The target surface covered here is mostly helix, near the C-terminus of a Bet v I/Major latex protein domain-containing protein from Dioscorea, with a stretch of strand and a loop alongside. It mixes hydrophobic side chains with charged and polar ones.

The target's sequence, which may be one domain of the protein, is: MVVGGFSEELKSSVSPARLWKAAVSHVHIMLPKISPQFVASMEIVQGDGGVGTIKVITFTHAIKELSVLKIHVDEVDEEKFHYKYSVVEGGNPNYESSSYKYKFEPSEDGGCLCKVSGEYKTIGDYEPTEQEKVLGKEGFLNTFMAIDAYLQANPNECA

The starting binder is a nanobody of 124 residues: QVQLVESGGGLVQAGGSLTLSCVASGRTSSIKMMGWFRQAPGKEREFVAAIALGYDYTNYADSVKGRFTISRDDAKNTVYLQMNSLKPEETAVYYCAATDLYFSGYNREGYAYWGQGTQVTVSS

This is the structural model for those sequences.
Amino acid sequence: MVVGGFSEELKSSVSPARLWKAAVSHVHIMLPKISPQFVASMEIVQGDGGVGTIKVITFTHAIKELSVLKIHVDEVDEEKFHYKYSVVEGGNPNYESSSYKYKFEPSEDGGCLCKVSGEYKTIGDYEPTEQEKVLGKEGFLNTFMAIDAYLQANPNECA
Amino acid sequence: QVQLVESGGGLVQAGGSLTLSCVASGRTSSIKMMGWFRQAPGKEREFVAAIALGYDYTNYADSVKGRFTISRDDAKNTVYLQMNSLKPEETAVYYCAATDLYFSGYNREGYAYWGQGTQVTVSS
């Protein structure tokens, strides 16, 4: 079993509370609106947004090798803005597990220091290629950056 | 629309260095990502590097990590590719690309705008 992952810190002018609404509590509404070229729909199919919630992302044909991603909410801390989810369907078939985290902290400028990370465990001793690692990391980071850019352009949304 | 113009290509000996530049003009305020691709004769256009504008986030093809650096100058609407320790197999036409969407930067299908390319020749 090979364990790996990534961690990144991104600065945003958007407050932690607005990012939390858009990326976590209202993501199923926001993501198809923000990224309609890549995301056809997102639905909560079980739960109310707390731990144990199942969310399903349906992608457009612009995402060639993935049509559906199903996630399970592992951790939600609305006071500290900590969020973790695991991929339960549609992830890399060579992974036994994979998960992603957001951690939003206030910055000195009124915005947010966004700590984002991912972790994977492989099936057996499979060694992921660098392209496989980049694909997962970029997919996650680019989704976050799209949400953040949208909120900057639409200051009244998720206020 | 967006126009992209590359420069800085040329002939260099193996182990040498070059800096490529890409100047963007037109509706540049909408650009979210820029990248560099290359195409050797008889091969597919392949990813080299990308940068997410507005963030400190860059990504590189495995074959160039540690040797190439993508960077930007927002005041000049310019993205650079610093190429060090060049190898003969890196002889190719290098293309600048841009898009107004955030997506996986290695995926050439996500880029809406392309430059005409600049030739890089690495002699042995």

Every structure and binding effect below is a prediction from computer-built interfaces, not a measurement. Residues are numbered sequentially along each chain, not by an antibody scheme. Each mutant is compared with the reference, the best design so far, which at first is the starting nanobody.

The first mutant carries F103->I and S104->T in CDR3, the binder's third antigen-binding loop. The starting nanobody cannot be placed reliably on the target, so what its residues touch is unknown. Binding to the target is predicted to weaken relative to the reference. The mutant's position is also uncertain, leaving no contacts to explain how these beta-branched side chains fare.

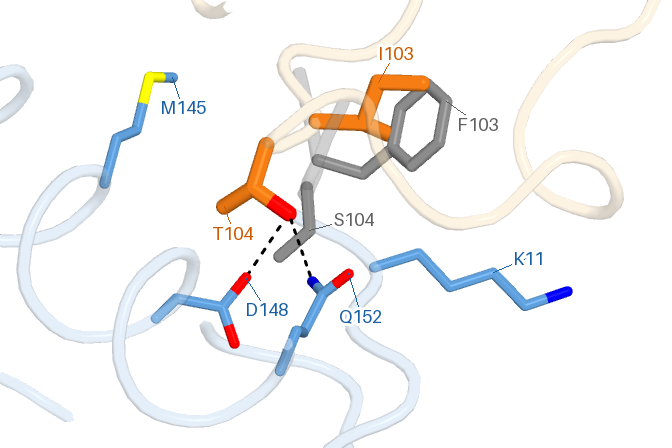
S104->T and F103->I near target K11, M145, D148 and Q152, with the old binder laid onto the new pose, old side chains gray, new ones orange and target residues blue. Each close-up shows one of several predicted models, with close polar atoms joined by dashes; some don't hold up in repeat predictions, and the text doesn't count them.

Next, S104->T is paired with Y106->F, adding a methyl group at one CDR3 position and removing a hydroxyl at another. Predicted affinity goes down. With no dependable pose, we cannot tell whether a hydrogen bond is lost along with the hydroxyl.

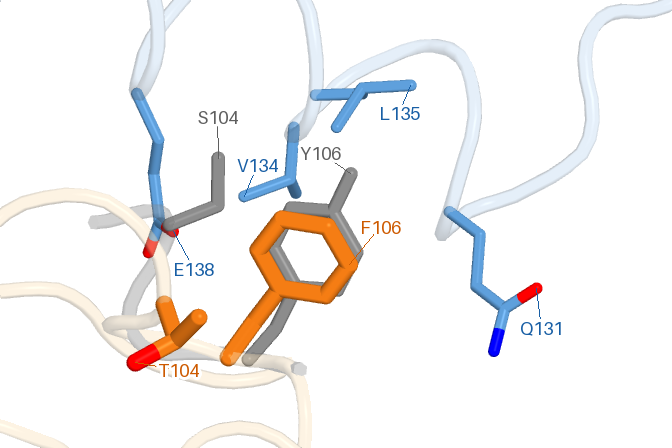
Overlay of S104->T and Y106->F beside target Q131, V134, L135 and E138.

Y102->V and Y106->N replace two CDR3 rings with a small hydrophobic group and an amide. This mutant's affinity is estimated to be lower than that of the reference. Losing aromatic surface may leave the loop less to pack with, though the model is too uncertain to show it.

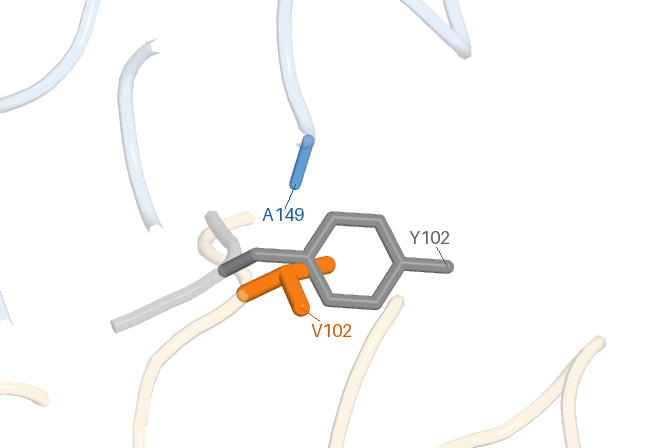
Overlay of Y102->V beside target A149.

F103->I, S104->T and Y106->F now come together in CDR3. The prediction is that this mutant will lose affinity for the target. Combining them produces no well-defined complex, and the loss cannot be assigned to any one of the three.

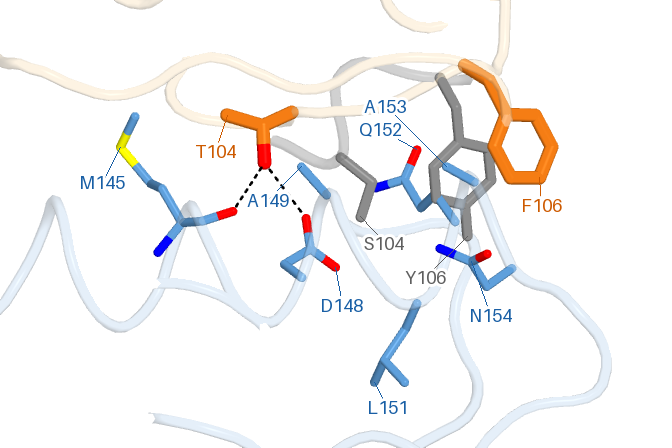
Overlay of S104->T and Y106->F near target M145, D148, A149 and Q152.

Y102->D and G105->K put opposite charges into CDR3 in place of a ring and a flexible glycine. Introduce them and you get a decline in computed binding. Charges are costly to bury without partners, which is a possible reason, but their surroundings here are unresolved.

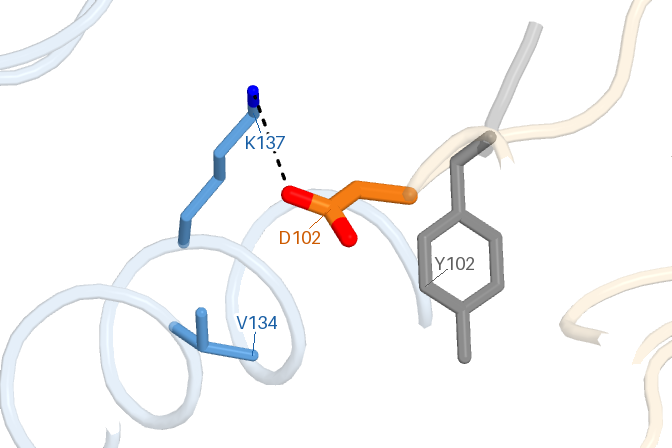
Overlay of Y102->D beside target V134 and K137.

L101->G, Y106->F and E109->D each trim a CDR3 residue, removing a whole side chain, a hydroxyl and a methylene group respectively. When binding is modelled, the result is a loss relative to the reference. Glycine might make the loop harder to hold in one shape, although no trustworthy structure backs that idea.

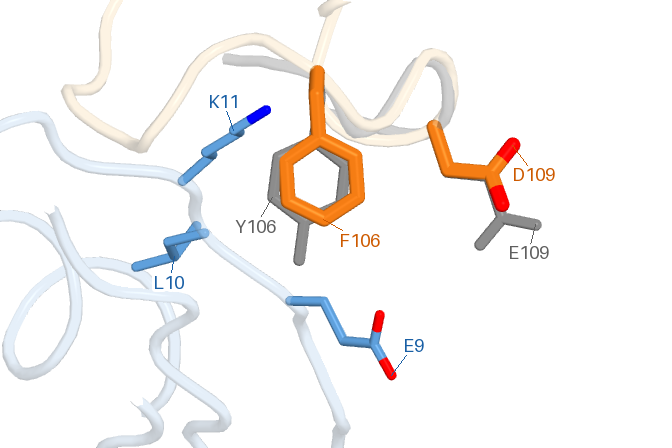
Overlay of Y106->F and E109->D near target E9, L10 and K11.

With L101->S, Y102->K and G105->M, two bulky CDR3 residues become hydrophilic, while a hydrophobic side chain appears further along the loop. Predicted affinity falls. The methionine may fail to make up for the nonpolar surface removed, but there are no reliable contacts to check.

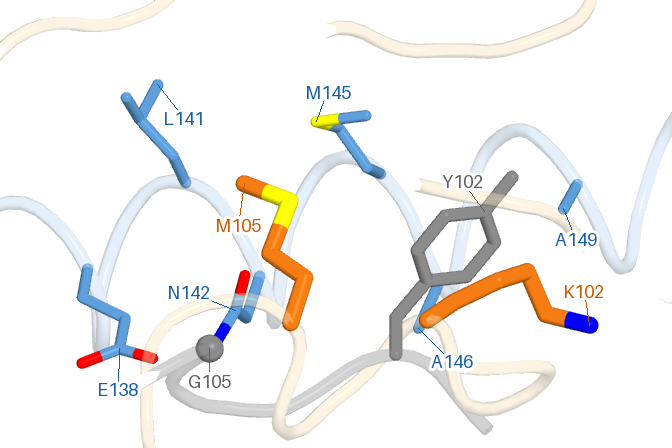
Y102->K and G105->M among target E138, L141, N142, M145, A146 and A149.

F103->W, G105->N and Y106->M enlarge one CDR3 ring, add an amide and swap another ring for a flexible chain. The estimated affinity is below that of the reference. Where this mutant sits remains unclear, and so does the cause.

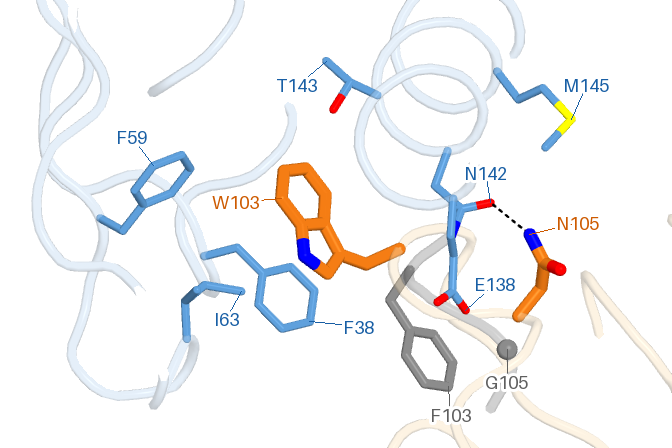
F103->W and G105->N with target residues including F38, E138, N142 and M145.

Y55->F in CDR2 joins Y102->F and E109->Y in CDR3, so two tyrosines lose their hydroxyls and an acid becomes aromatic. This mutant is expected to lose affinity. Either hydroxyl could matter, as could the charge, and the doubtful pose does not distinguish among them.

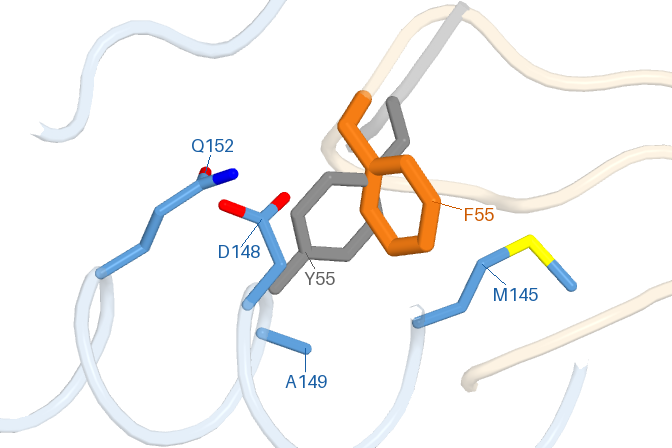
Overlay of Y55->F beside target M145, D148, A149 and Q152.

Y102->V returns, now with S104->D, shrinking one CDR3 side chain and placing a negative charge nearby. Make these substitutions and modelled binding declines. No credible interface emerges to account for the result.

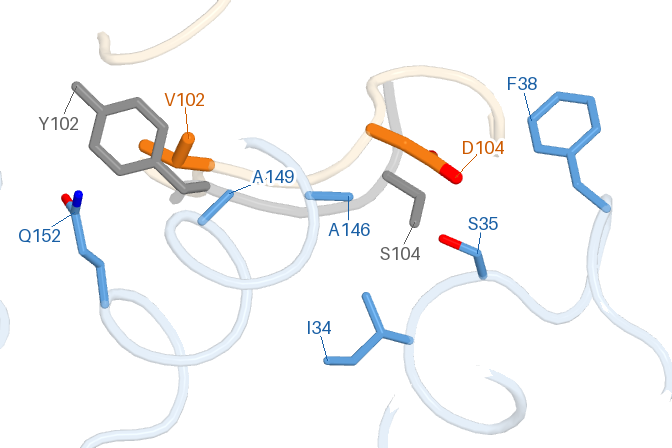
Overlay of Y102->V and S104->D near target I34, S35, F38, A146, A149 and Q152.

Y57->M takes a ring out of CDR2, while E109->Y adds one to CDR3. For binding to the target, the computed result is a loss against the reference. Where a tyrosine sits may matter more than overall aromatic content, though the contacts are unknown.

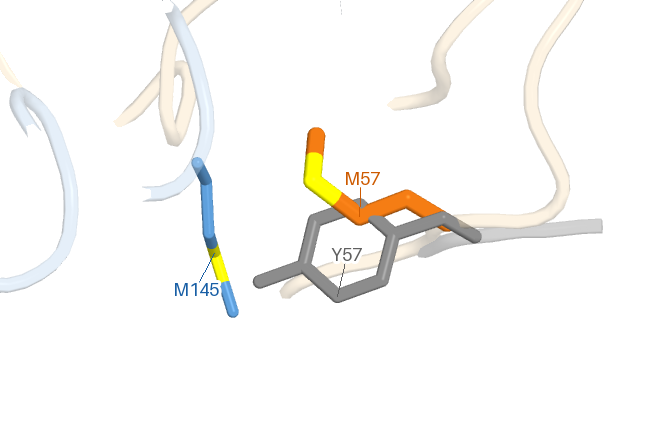
Overlay of Y57->M beside target M145.

A52->D, Y57->N and N59->K make CDR2 considerably more polar, adding two charges and removing a ring. Predicted affinity drops. Such a loop could be harder to strip of water on binding, an inference from chemistry alone because the placement is unreliable.

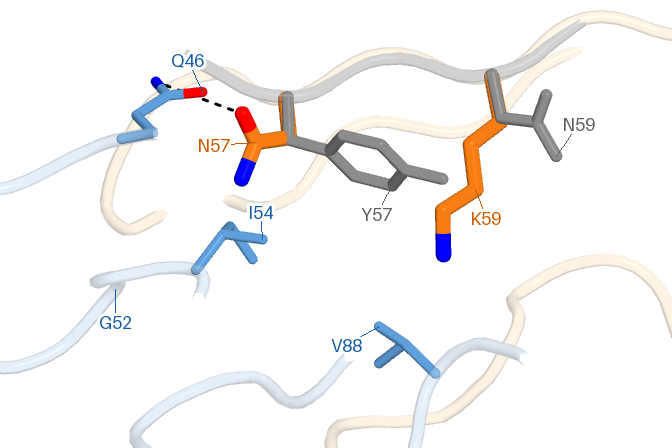
Overlay of Y57->N and N59->K near target Q46, G52, I54 and V88.

M33->V shortens a hydrophobic side chain in CDR1, and E109->Q neutralizes an acid in CDR3. Affinity for the target is estimated to be lower than the reference's. The model settles on no convincing arrangement that would say why.

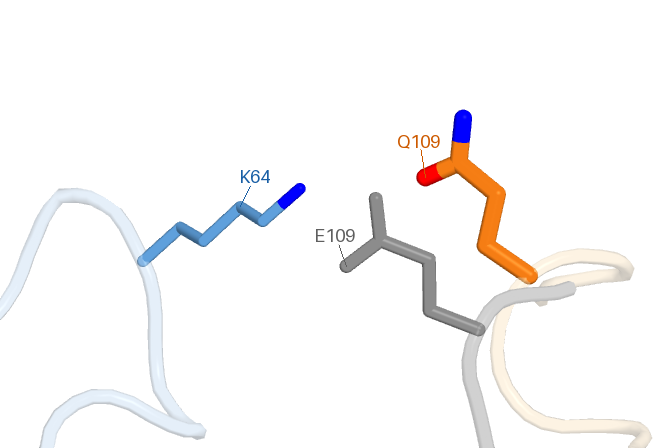
E109->Q beside target K64.

A52->H and N59->E add bulk and a negative charge to CDR2, while Y106->V removes a CDR3 ring. By prediction, this mutant will lose affinity. Its contacts are too uncertain to interpret, and the starting nanobody remains the reference, with none of the substitutions so far retained.

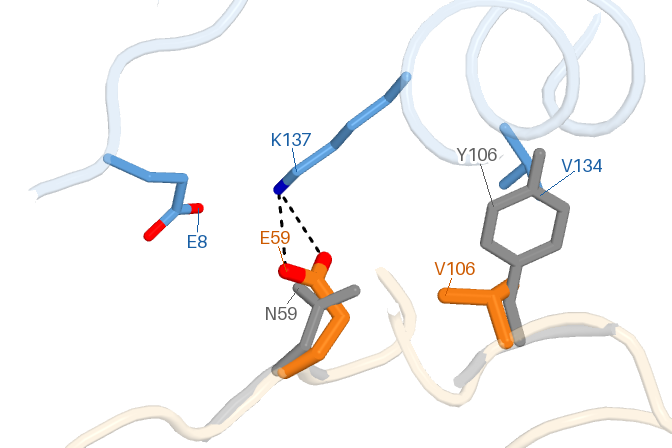
Overlay of N59->E and Y106->V near target E8, V134 and K137.

F103->I is now paired with N107->L, putting aliphatic side chains in place of a CDR3 ring and an amide whose partners are unknown. Introduce both and you get a large improvement in predicted binding. This mutant becomes the reference, and both substitutions carry forward.

The binder now has a well-defined position. Its I103 rests against target F38 and makes a backbone hydrogen bond to target N142, while its L107 lies against target L135. Hydrophobic contacts with both the target's loop and its helix plausibly hold CDR3 in place. It is tempting to credit N107->L, since F103->I also appears in losing mutants. However, those also contain S104->T, and neither of the present substitutions is tested alone, so the gain belongs to the pair.

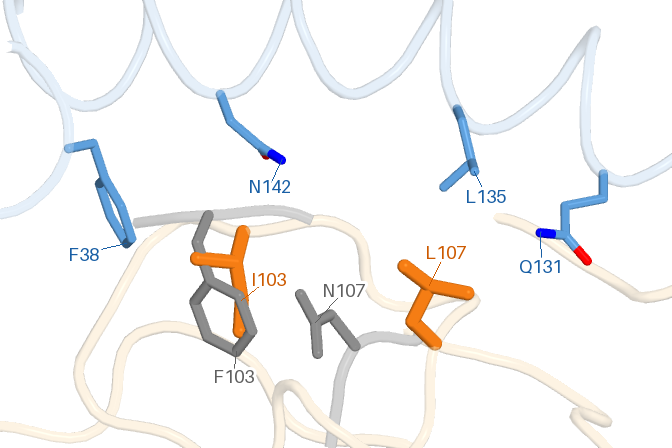
F103->I and N107->L with target F38, Q131, L135 and N142.

L101->F, S104->T and G105->A are made in CDR3 of this reference. Beforehand, binder L101 touches target Q37 and F38, and both S104 and the backbone of G105 hydrogen-bond to target E138. When binding is modelled, the result is a large gain over the reference, and all three substitutions are kept.

F101 meets the same target Q37 and F38, probably with a broader face than leucine offers. T104 packs against target L135 in place of the serine's hydrogen bond, and A105 preserves the backbone bond to target E138, perhaps while stiffening the loop. Elsewhere, binder Y106 gains a hydrogen bond to the backbone of target Q131. Binder L107 loses its contact with target L135, and binder D62 loses a backbone hydrogen bond to target E130. No single substitution can claim the gain. S104->T also occurs in three losing mutants, so a substitution should not be dismissed because a combination containing it fares poorly.

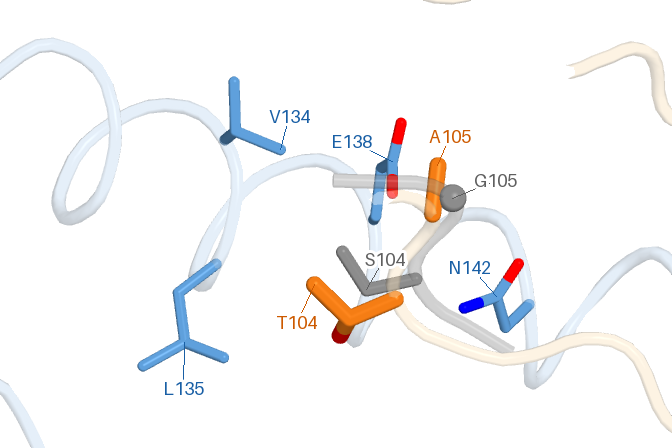
S104->T and G105->A with target V134, L135, E138 and N142.

This last mutant is the best design overall. It carries L101->F, F103->I, S104->T, G105->A and N107->L, has a confidently modelled interface, and is predicted to bind far better than the start.

Its sequence is: QVQLVESGGGLVQAGGSLTLSCVASGRTSSIKMMGWFRQAPGKEREFVAAIALGYDYTNYADSVKGRFTISRDDAKNTVYLQMNSLKPEETAVYYCAATDFYITAYLREGYAYWGQGTQVTVSS

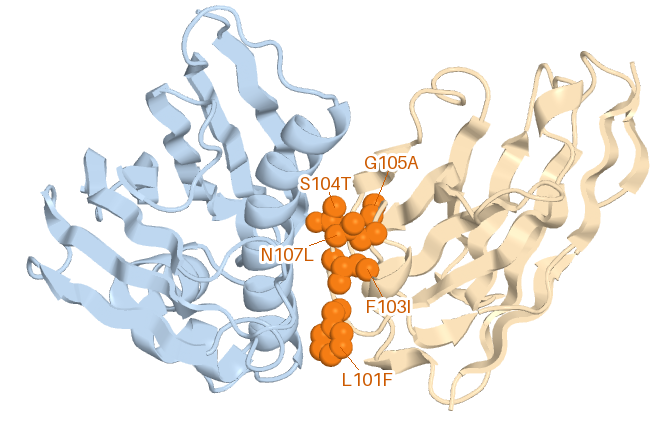
The whole final complex, with the target pale blue, the binder pale orange and the side chains that differ from the start shown as orange spheres.

Against this target, the predictions favor a CDR3 that combines hydrophobic side chains with backbone hydrogen bonds. An aromatic residue at binder position 101 covers target Q37 and F38, and binder Y102 lies across target N142, M145 and A146. A small branched residue at 104 meets target L135, while binder Y106 packs against target Q131 and V134 and hydrogen-bonds to the Q131 backbone. The aliphatic binder residues I103 and A105 use their backbones to engage target N142 and E138 respectively. Leucine at 107 belongs to the favored combination, although it has no direct contact in the final model.

In CDR2, the predictions favor the original residues. The small binder A52 fits against target M145. Binder Y55 packs with target L10, M145 and D148, hydrogen-bonding to D148 and the M145 backbone. Binder Y57 spans target E8, K137, E138 and L141, and joins binder N59 in hydrogen-bonding to E138. Tyrosine seems to suit this mixed surface because it offers both a ring and a hydroxyl.

The predictions disfavor combinations that replace the binder's tyrosines at 55, 57, 102 or 106, shrink position 101, or put charges at 52, 59, 102, 104 or 105. These cautions are tentative, since they come from grouped substitutions in poorly placed binders. Framework residue D62 also sits close to the like-charged target E130, a possible repulsion that no mutant tests. Overall, the modelled interface favors uncharged side chains that cover the target's nonpolar patches, with hydrogen-bond partners for target E138, N142 and D148.